# A minibinder against a Coat F domain-containing protein

The surface that the binder covered on this Coat F domain-containing protein was built from helices and their adjoining loops. It combined a patch of aromatic and aliphatic side chains with a more polar stretch of charges, amides and backbone groups. The binder was a 63-residue chain with three helices.

Target sequence: MNKYDESSRSHDPDESPDHQCNKESGIDATRPVYLTQGEINALQKALLFLKFECKETDSLLYAGSPLLNSVMEKVQEVHVFGAYAKDLYSRPNECTETFMRDKLERFYAEELARRERTEEQKAEILRCCMYPYPIK

Starting binder: GSDKEIEKKFEQGLEKLFKYPHLKPYYTKEFKNKLVKAMKKVFKKWQKEDPNLTADEFIDIVL

Structure prediction before any mutation:
């Protein structure tokens, strides 16, 4: 254990010691955020709006984000009624799939520089955008 | 308010939430009844800590 290995904790004098305070490092390091249930609920609703209610293709910058999907997963785990949402999301949803496929088709048609994408790549993009709902 | 009035408010709040087309197909009577029961349980628990909490405020927080 590393109580004296506090070197992993901003003891480094390169700036004020412990300014960062978080001793985890790297891409997957976590930092705490303290949210009320109302804030948790608002965030979940905003993310679901971006995915399944916002018709603008610019929303795909967020709907297709694996990082925002990770945020949705974390929010669902701590939402007071998250278990009921998880049950609902366990089933395919034709309405959301139709909505998302239409939005993606419009996005691909609007691209100024046509990108070559395999059908497998398009399927993965759709799967990511559809989270939390399973496809097929 | 009475227990029936609270249930009606919660049902109305859920109906607003599930008006969105992507949610509506999953809003069965069974799912609604389960969620209303869960909301009542949590609401009563939160009221013990905050006796002034209203059903409308609770709905705004969790729905």
């Amino acid at each position: 254990m590393n109580k004296y290995d506090e070197s992993s904790r901003s003891h480094d004098p390169d700036e004020s010691p412990d300014h960062q305070c978080n001793k985890e490092s790297g891409i997957d390091a976590t930092r705490p955020v303290y949210l009320t249930q109302g804030e948790i609920n608002a965030l979940q609703k905003a993310l679901l709006f971006l995915k399944f209610e916002c018709k603008e293709t610019d929303s795909l910058l967020y709907a297709g984000s694996p990082l925002l999907n990770s945020v949705m997963e974390k929010v669902q785990e701590v939402h007071v009624f998250g278990a009921y949402a998880k049950d609902l999301y366990s089933r395919p949803n034709e309405c959301t799939e139709t909505f998302m496929r239409d939005k993606l088709e419009r996005f691909y048609a609007e691209e100024l520089a046509r990108r070559e994408r395999t059908e497998e790549q398009k399927a993965e993009i759709l799967r990511c955008c559809m989270y939390p709902y399973p496809i097929k | 308010g009475s227990d029936k009035e609270i249930e009606k408010k919660f049902e109305q709040g859920l109906e607003k939430l599930f008006k969105y087309p992507h949610l509506k197909p999953y809003y069965t009577k069974e799912f609604k009844n389960k969620l209303v029961k869960a909301m009542k349980k949590v609401f009563k628990k939160w009221q013990k800590e905050d006796p002034n909490l209203t059903a409308d405020e609770f709905i705004d927080i969790v729905l």

All structures and outcomes here reflect a computer's prediction of the interface, and none was measured in a laboratory. Each trial altered the baseline, meaning the best design up to that point, and was compared with it.

## The hydrophobic patch and the binder's C-terminus

Trial 1 combined M39R in helix 2 with L63G at the chain's end, and predicted binding was reduced. Binder M39 had rested against target F81, while the backbone of L63 had hydrogen-bonded to target K45. The mutant could not be placed reliably on the target, so its contacts were unknown. A charge beside an aromatic patch or a looser terminus could have been responsible, but the two were not separated. The starting design remained the baseline.

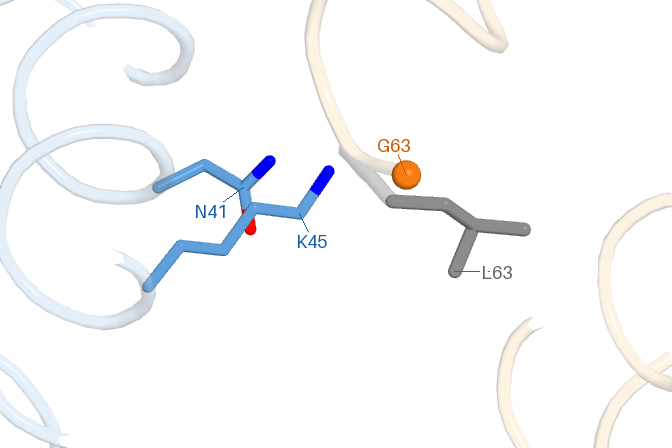
L63G near target N41 and K45, with the old side chain in gray, the new one in orange and target residues in blue. The close-ups each come from a single predicted structure, whose polar contacts are dashed; the text follows the consensus of the predictions, so the two can differ.

## Helix 1 and the adjoining loop

Trial 2 introduced Y20R in helix 1, which was expected to help. The tyrosine had lain against target E53. Arginine kept that contact and added a salt bridge, probably the better way to meet a carboxylate. Binder W46 also reached target V80. Y20R entered the baseline.

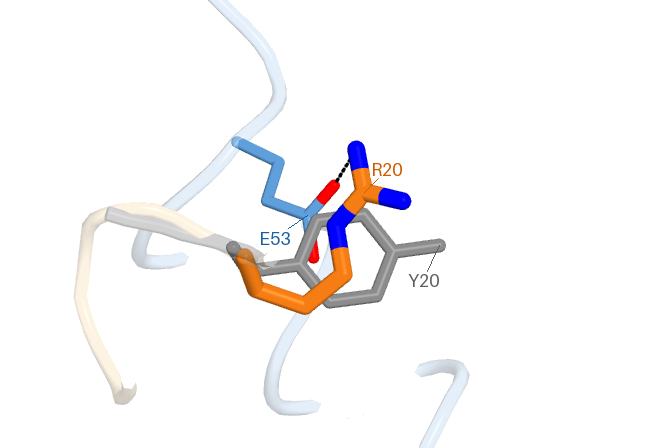
Y20R beside target E53.

With P21Q, in trial 3, predicted binding improved. The proline had only grazed target C95. Glutamine hydrogen-bonded to target Y89, and a backbone hydrogen bond to target N93 appeared. Binder H22 shifted from target F52 and E53 to C95, and binder Y26 left target L88. Proline has no hydrogen-bond donor, so the new polar links plausibly outweighed the lost packing. The mutation was kept.

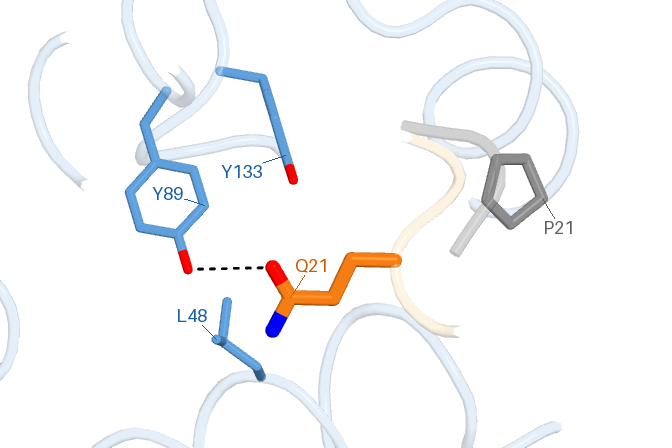
P21Q with target L48, Y89 and Y133, the old binder superimposed on the new pose.

L23M, a loop mutation, was expected to hurt in trial 4. Leucine had packed against target L88, and the longer methionine also reached Y89 and Y133. However, binder R20 lost its salt bridge and lay near the target's positively charged K45. The wider packing apparently did not repay the disturbance nearby, and leucine stayed.

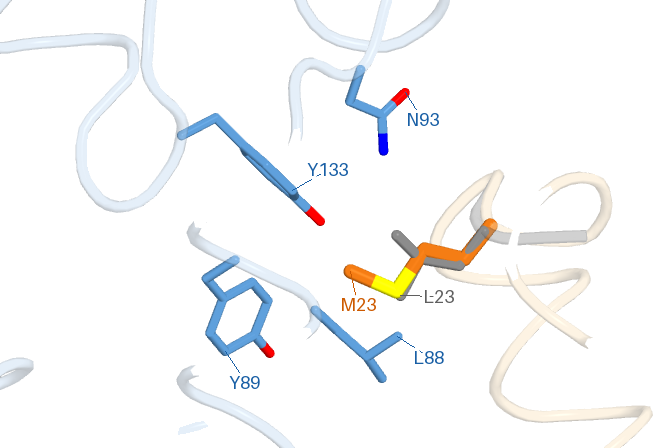
L23M among target L88, Y89, N93 and Y133.

In trial 5, Q21I sharply reduced predicted binding. Isoleucine retained the backbone bond to target N93, but its hydrocarbon side chain could not hydrogen-bond to Y89. New packing by binder L23 and L35 did not compensate, which suggested that the glutamine's amide mattered. The baseline was unchanged.

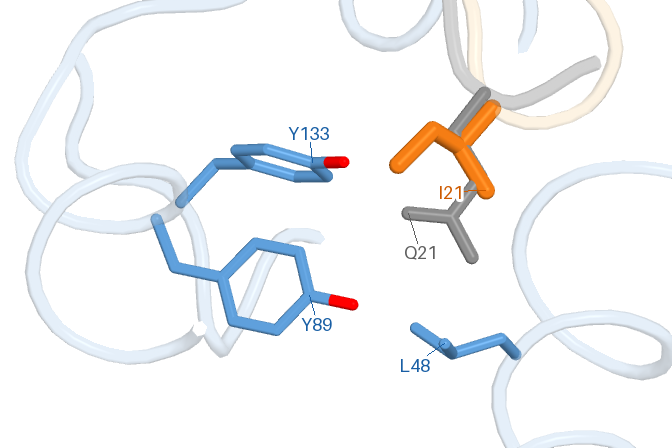
Q21I near target L48, Y89 and Y133.

Trial 6 tested Q21E, and it too was expected to hurt badly. Glutamate resembles glutamine in shape but is charged, and its side chain cannot donate a hydrogen bond. It lost the bonds to target Y89 and N93 and merely brushed C95. Although binder H22 gained a hydrogen bond to target Y133 and binder Y26 gained packing, Q21 was retained.

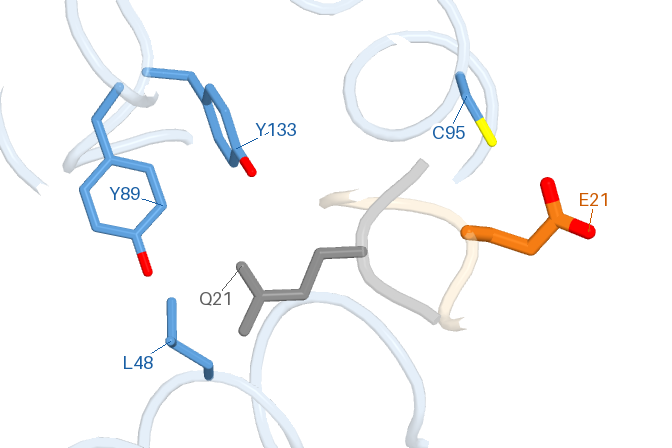
Q21E with target L48, Y89, C95 and Y133.

Pairing L23M with F43M in trial 7 lowered predicted binding. Binder M23 again spread across target L88, Y89 and Y133, and the R20 salt bridge again disappeared. Position 43, in helix 2, had no consistent contact with the target before or after. The result resembled that of L23M alone, and neither mutation was kept.

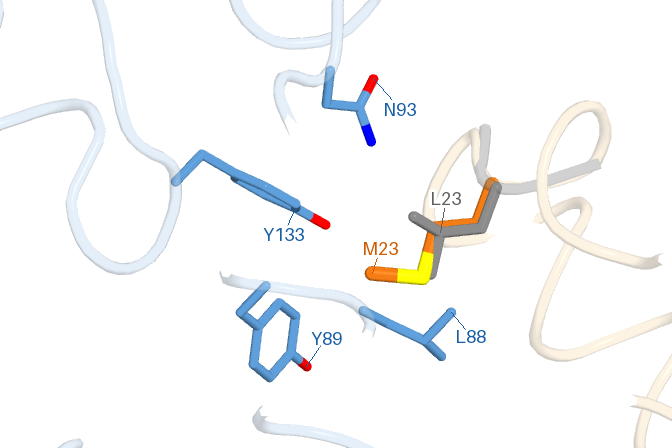
L23M, from the double mutant, with target L88, Y89, N93 and Y133.

Trial 8 brought together H22N in the loop and F31I in helix 2, and predicted binding was improved. Asparagine preserved the histidine's contact with target C95 and added a hydrogen bond to T96. Isoleucine gave up the phenylalanine's packing on target Y84 and L88, keeping only a glancing contact with R91. A small amide seemed suited to this polar stretch, but neither mutation was tested alone, so the credit could not be assigned. Both joined the baseline.

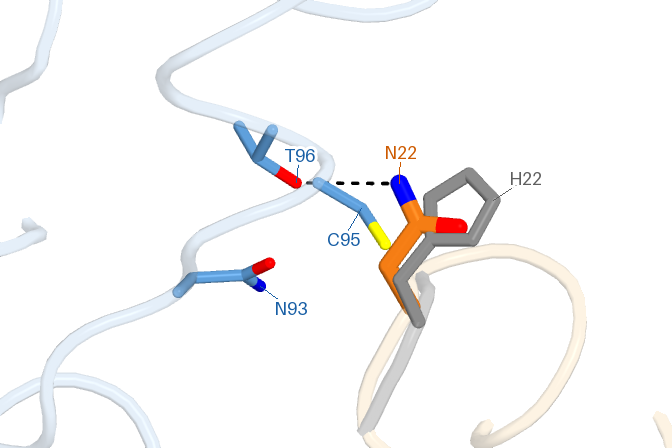
H22N beside target N93, C95 and T96.

## Helix 3 at the hydrophobic patch

V62F, in trial 9, caused a large drop in predicted binding. Valine had sat against target V80 and F81, and phenylalanine extended to Q37, N41 and H79 as well. Meanwhile binder I61 lost its packing on target Q37, and the distant binder Q21 lost its bond to target Y89. The ring may have shifted the whole binder to make room for itself. Valine stayed.

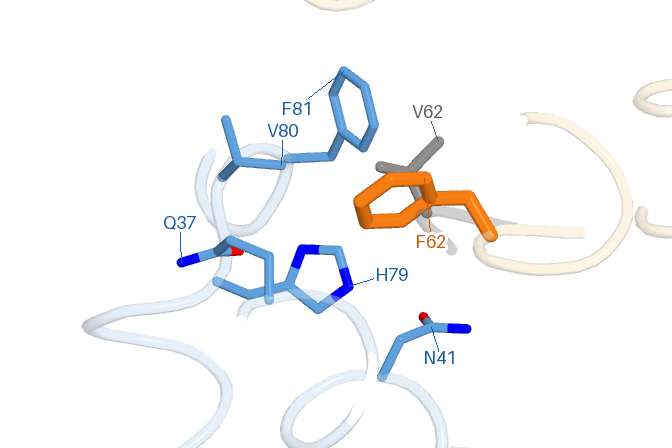
V62F with target Q37, N41, H79, V80 and F81.

## Around target F81, Y84, L88 and Y89

Trial 10 made Q21M, which was expected to hurt. Methionine packed against target L48 and kept the backbone bond to N93, while binder D60 gained a backbone bond to target N41. Like proline, isoleucine and glutamate, however, it made no hydrogen bond to target Y89, strengthening the inference that this bond was valuable. It was not adopted.

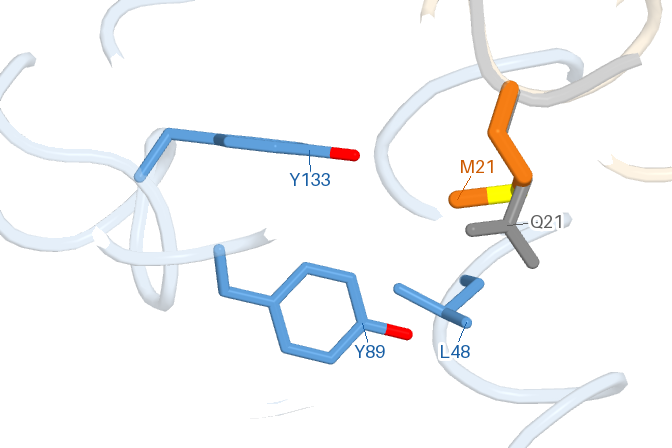
Q21M near target L48, Y89 and Y133.

Predicted binding fell with M39W in trial 11. Tryptophan lay against target F81 as methionine had, but binder V62 lost touch with target V80, and binder R20 came close to the like-charged target K45. Binder N22 did gain a backbone bond to target N93. The rigid ring possibly fitted less easily than a flexible chain, and methionine was retained.

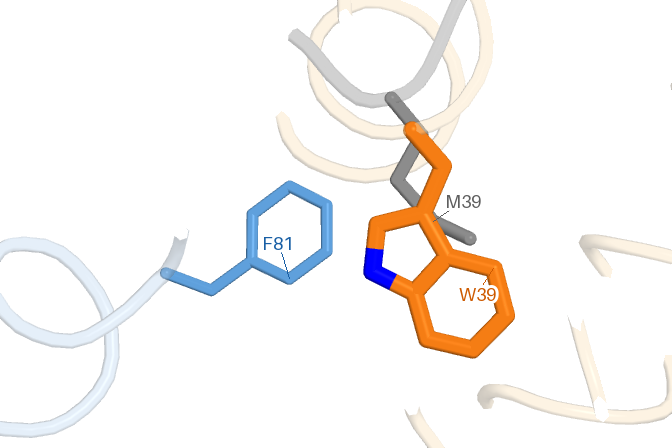
M39W against target F81.

In trial 12, L23N was expected to hurt considerably. Asparagine still touched target L88 and added hydrogen bonds to N93 and Y133. Binder N22 gained a backbone bond to target N93 but lost its bond to T96, and the R20 salt bridge broke. As with methionine, new contacts at position 23 seemed to come at the neighbors' expense. The mutation was discarded.

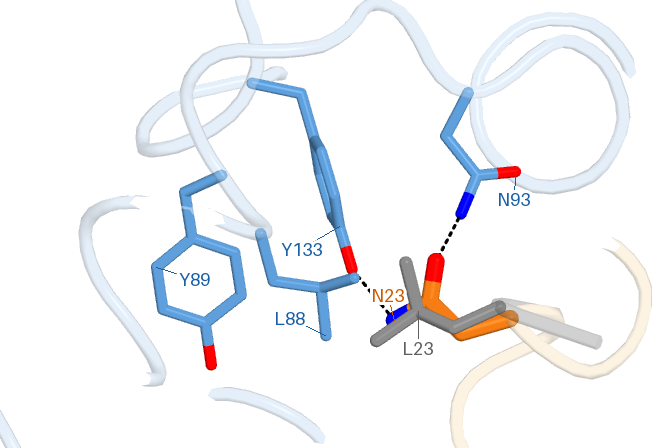
L23N among target L88, Y89, N93 and Y133.

Trial 13 shortened a helix 1 side chain with F18L, greatly reducing predicted binding. Phenylalanine had packed against target L88, which leucine scarcely reached. The larger ring was probably needed to span that gap, and a new contact between binder L23 and target Y133 did not make up for it. F18 remained.

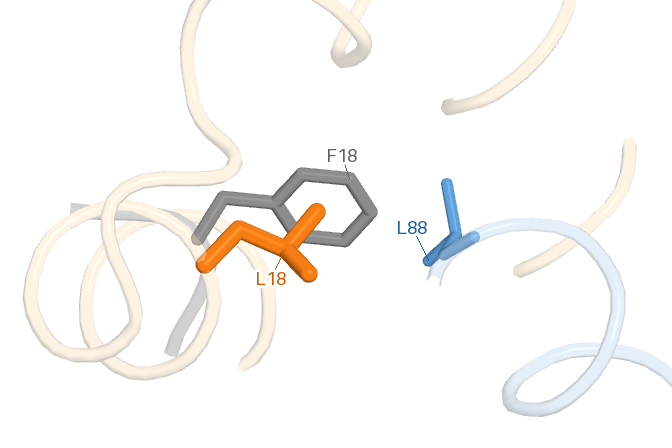
F18L beside target L88.

A38V, in helix 2, was expected to hurt severely in trial 14. Alanine had touched target Y84, and valine reached F81 too, but binder V42 and F58 both lost their packing on F81. Even this modest enlargement appeared to displace its neighbors from the aromatic ring. Alanine was kept.

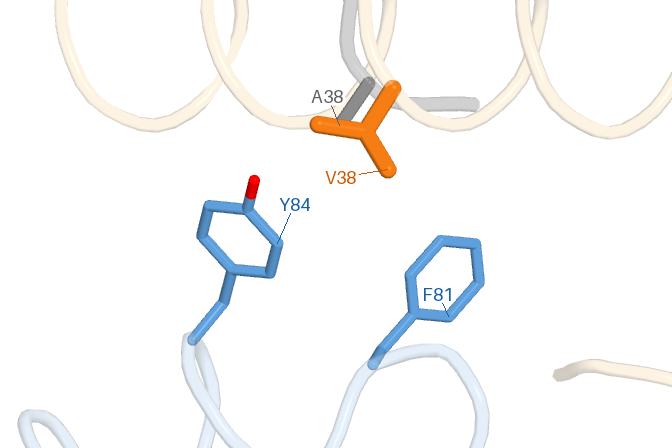
A38V against target F81 and Y84.

Trial 15 removed a hydroxyl from the loop with Y26F, and predicted binding declined. The ring stayed against target R91, but the hydrogen bond to the backbone of target P92 was gone. Other loop contacts rearranged, with losses that included the bonds from binder Q21 to target N93 and from binder N22 to target T96. The hydroxyl probably helped position the loop, and tyrosine was retained.

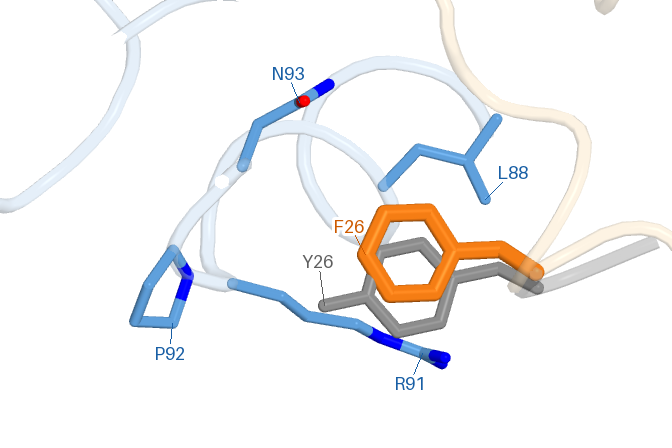
Y26F with target L88, R91, P92 and N93.

For A38F, in trial 16, predicted binding was reduced. Phenylalanine covered target V80 and F81 in addition to Y84, and binder D60 and L63 gained contacts. Yet binder K34 left target Y84, and binder V42 left target F81, as it had with A38V. Crowding again seemed likely, though the contacts did not clearly explain why the larger residue cost less than valine. The baseline stood.

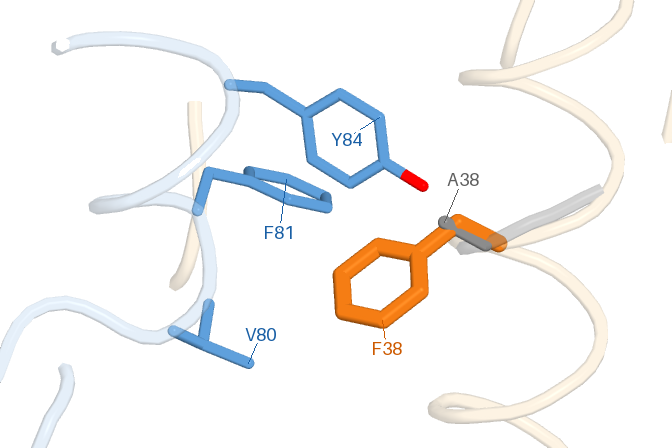
A38F against target V80, F81 and Y84.

Trial 17 tried L23V, which was expected to hurt markedly. Valine still packed against target L88, and binder Y27 and I31 made new contacts. But the hydrogen bonds from binder Q21 to target Y89 and from N22 to target T96 were lost, along with the packing of binder Y26 on target R91. Every replacement of L23 had disrupted nearby polar bonds, suggesting that leucine's shape held this segment in register. It was left in place.

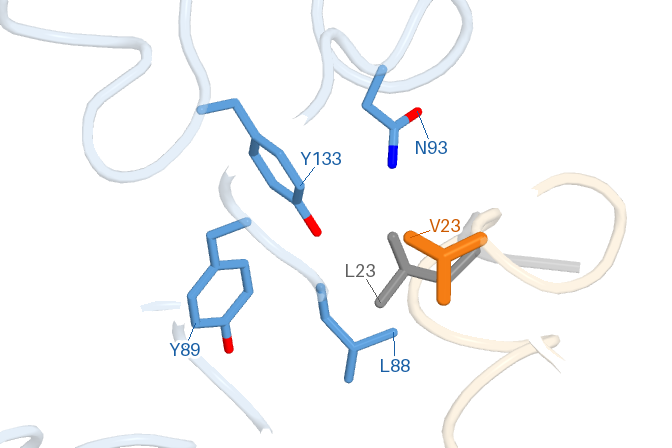
L23V among target L88, Y89, N93 and Y133.

## What the target asked of a binder

The best design came from trial 8 and carried Y20R, P21Q, H22N and F31I. Its interface was modelled with confidence, and its predicted binding was far better than that of the starting design.

Final binder: GSDKEIEKKFEQGLEKLFKRQNLKPYYTKEIKNKLVKAMKKVFKKWQKEDPNLTADEFIDIVL

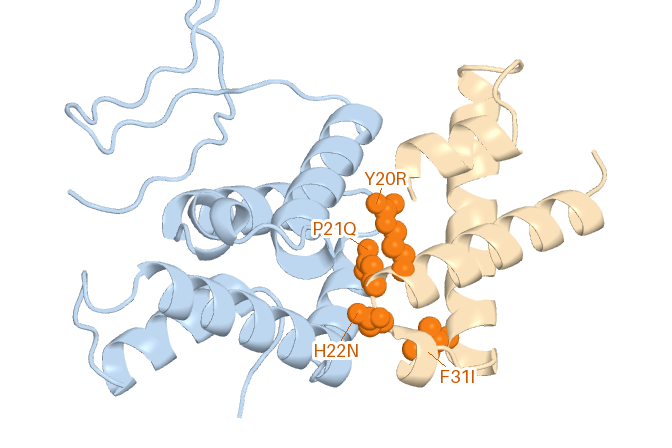
The final complex, with the target in pale blue, the binder in pale orange and side chains that differ from the start as orange spheres.

Along the polar stretch, the predictions favored a positive side chain at binder position 20 for target E53, glutamine at 21 for target Y89 and N93, and tyrosine at 26 for target R91 and the P92 backbone. Asparagine at 22, bonded to target T96, was favored in combination with isoleucine at 31. Target L88 was best served by an aromatic ring at binder position 18 and leucine at 23.

On the patch formed by target V80, F81 and Y84, the predictions favored keeping a small alanine at binder position 38, a flexible methionine at 39 and a compact valine at 62. Binder K34, L35, V42 and F58 completed that packing, and W46 and I61 met target Q37, although none of these was varied.

The predictions argued against added bulk at binder positions 38, 39 and 62, hydrophobic or acidic residues at 21, a smaller side chain at 18, replacement of L23 and loss of the Y26 hydroxyl. Extra contacts at one position were repeatedly a poor trade when they displaced established packing, hydrogen bonds or the salt bridge.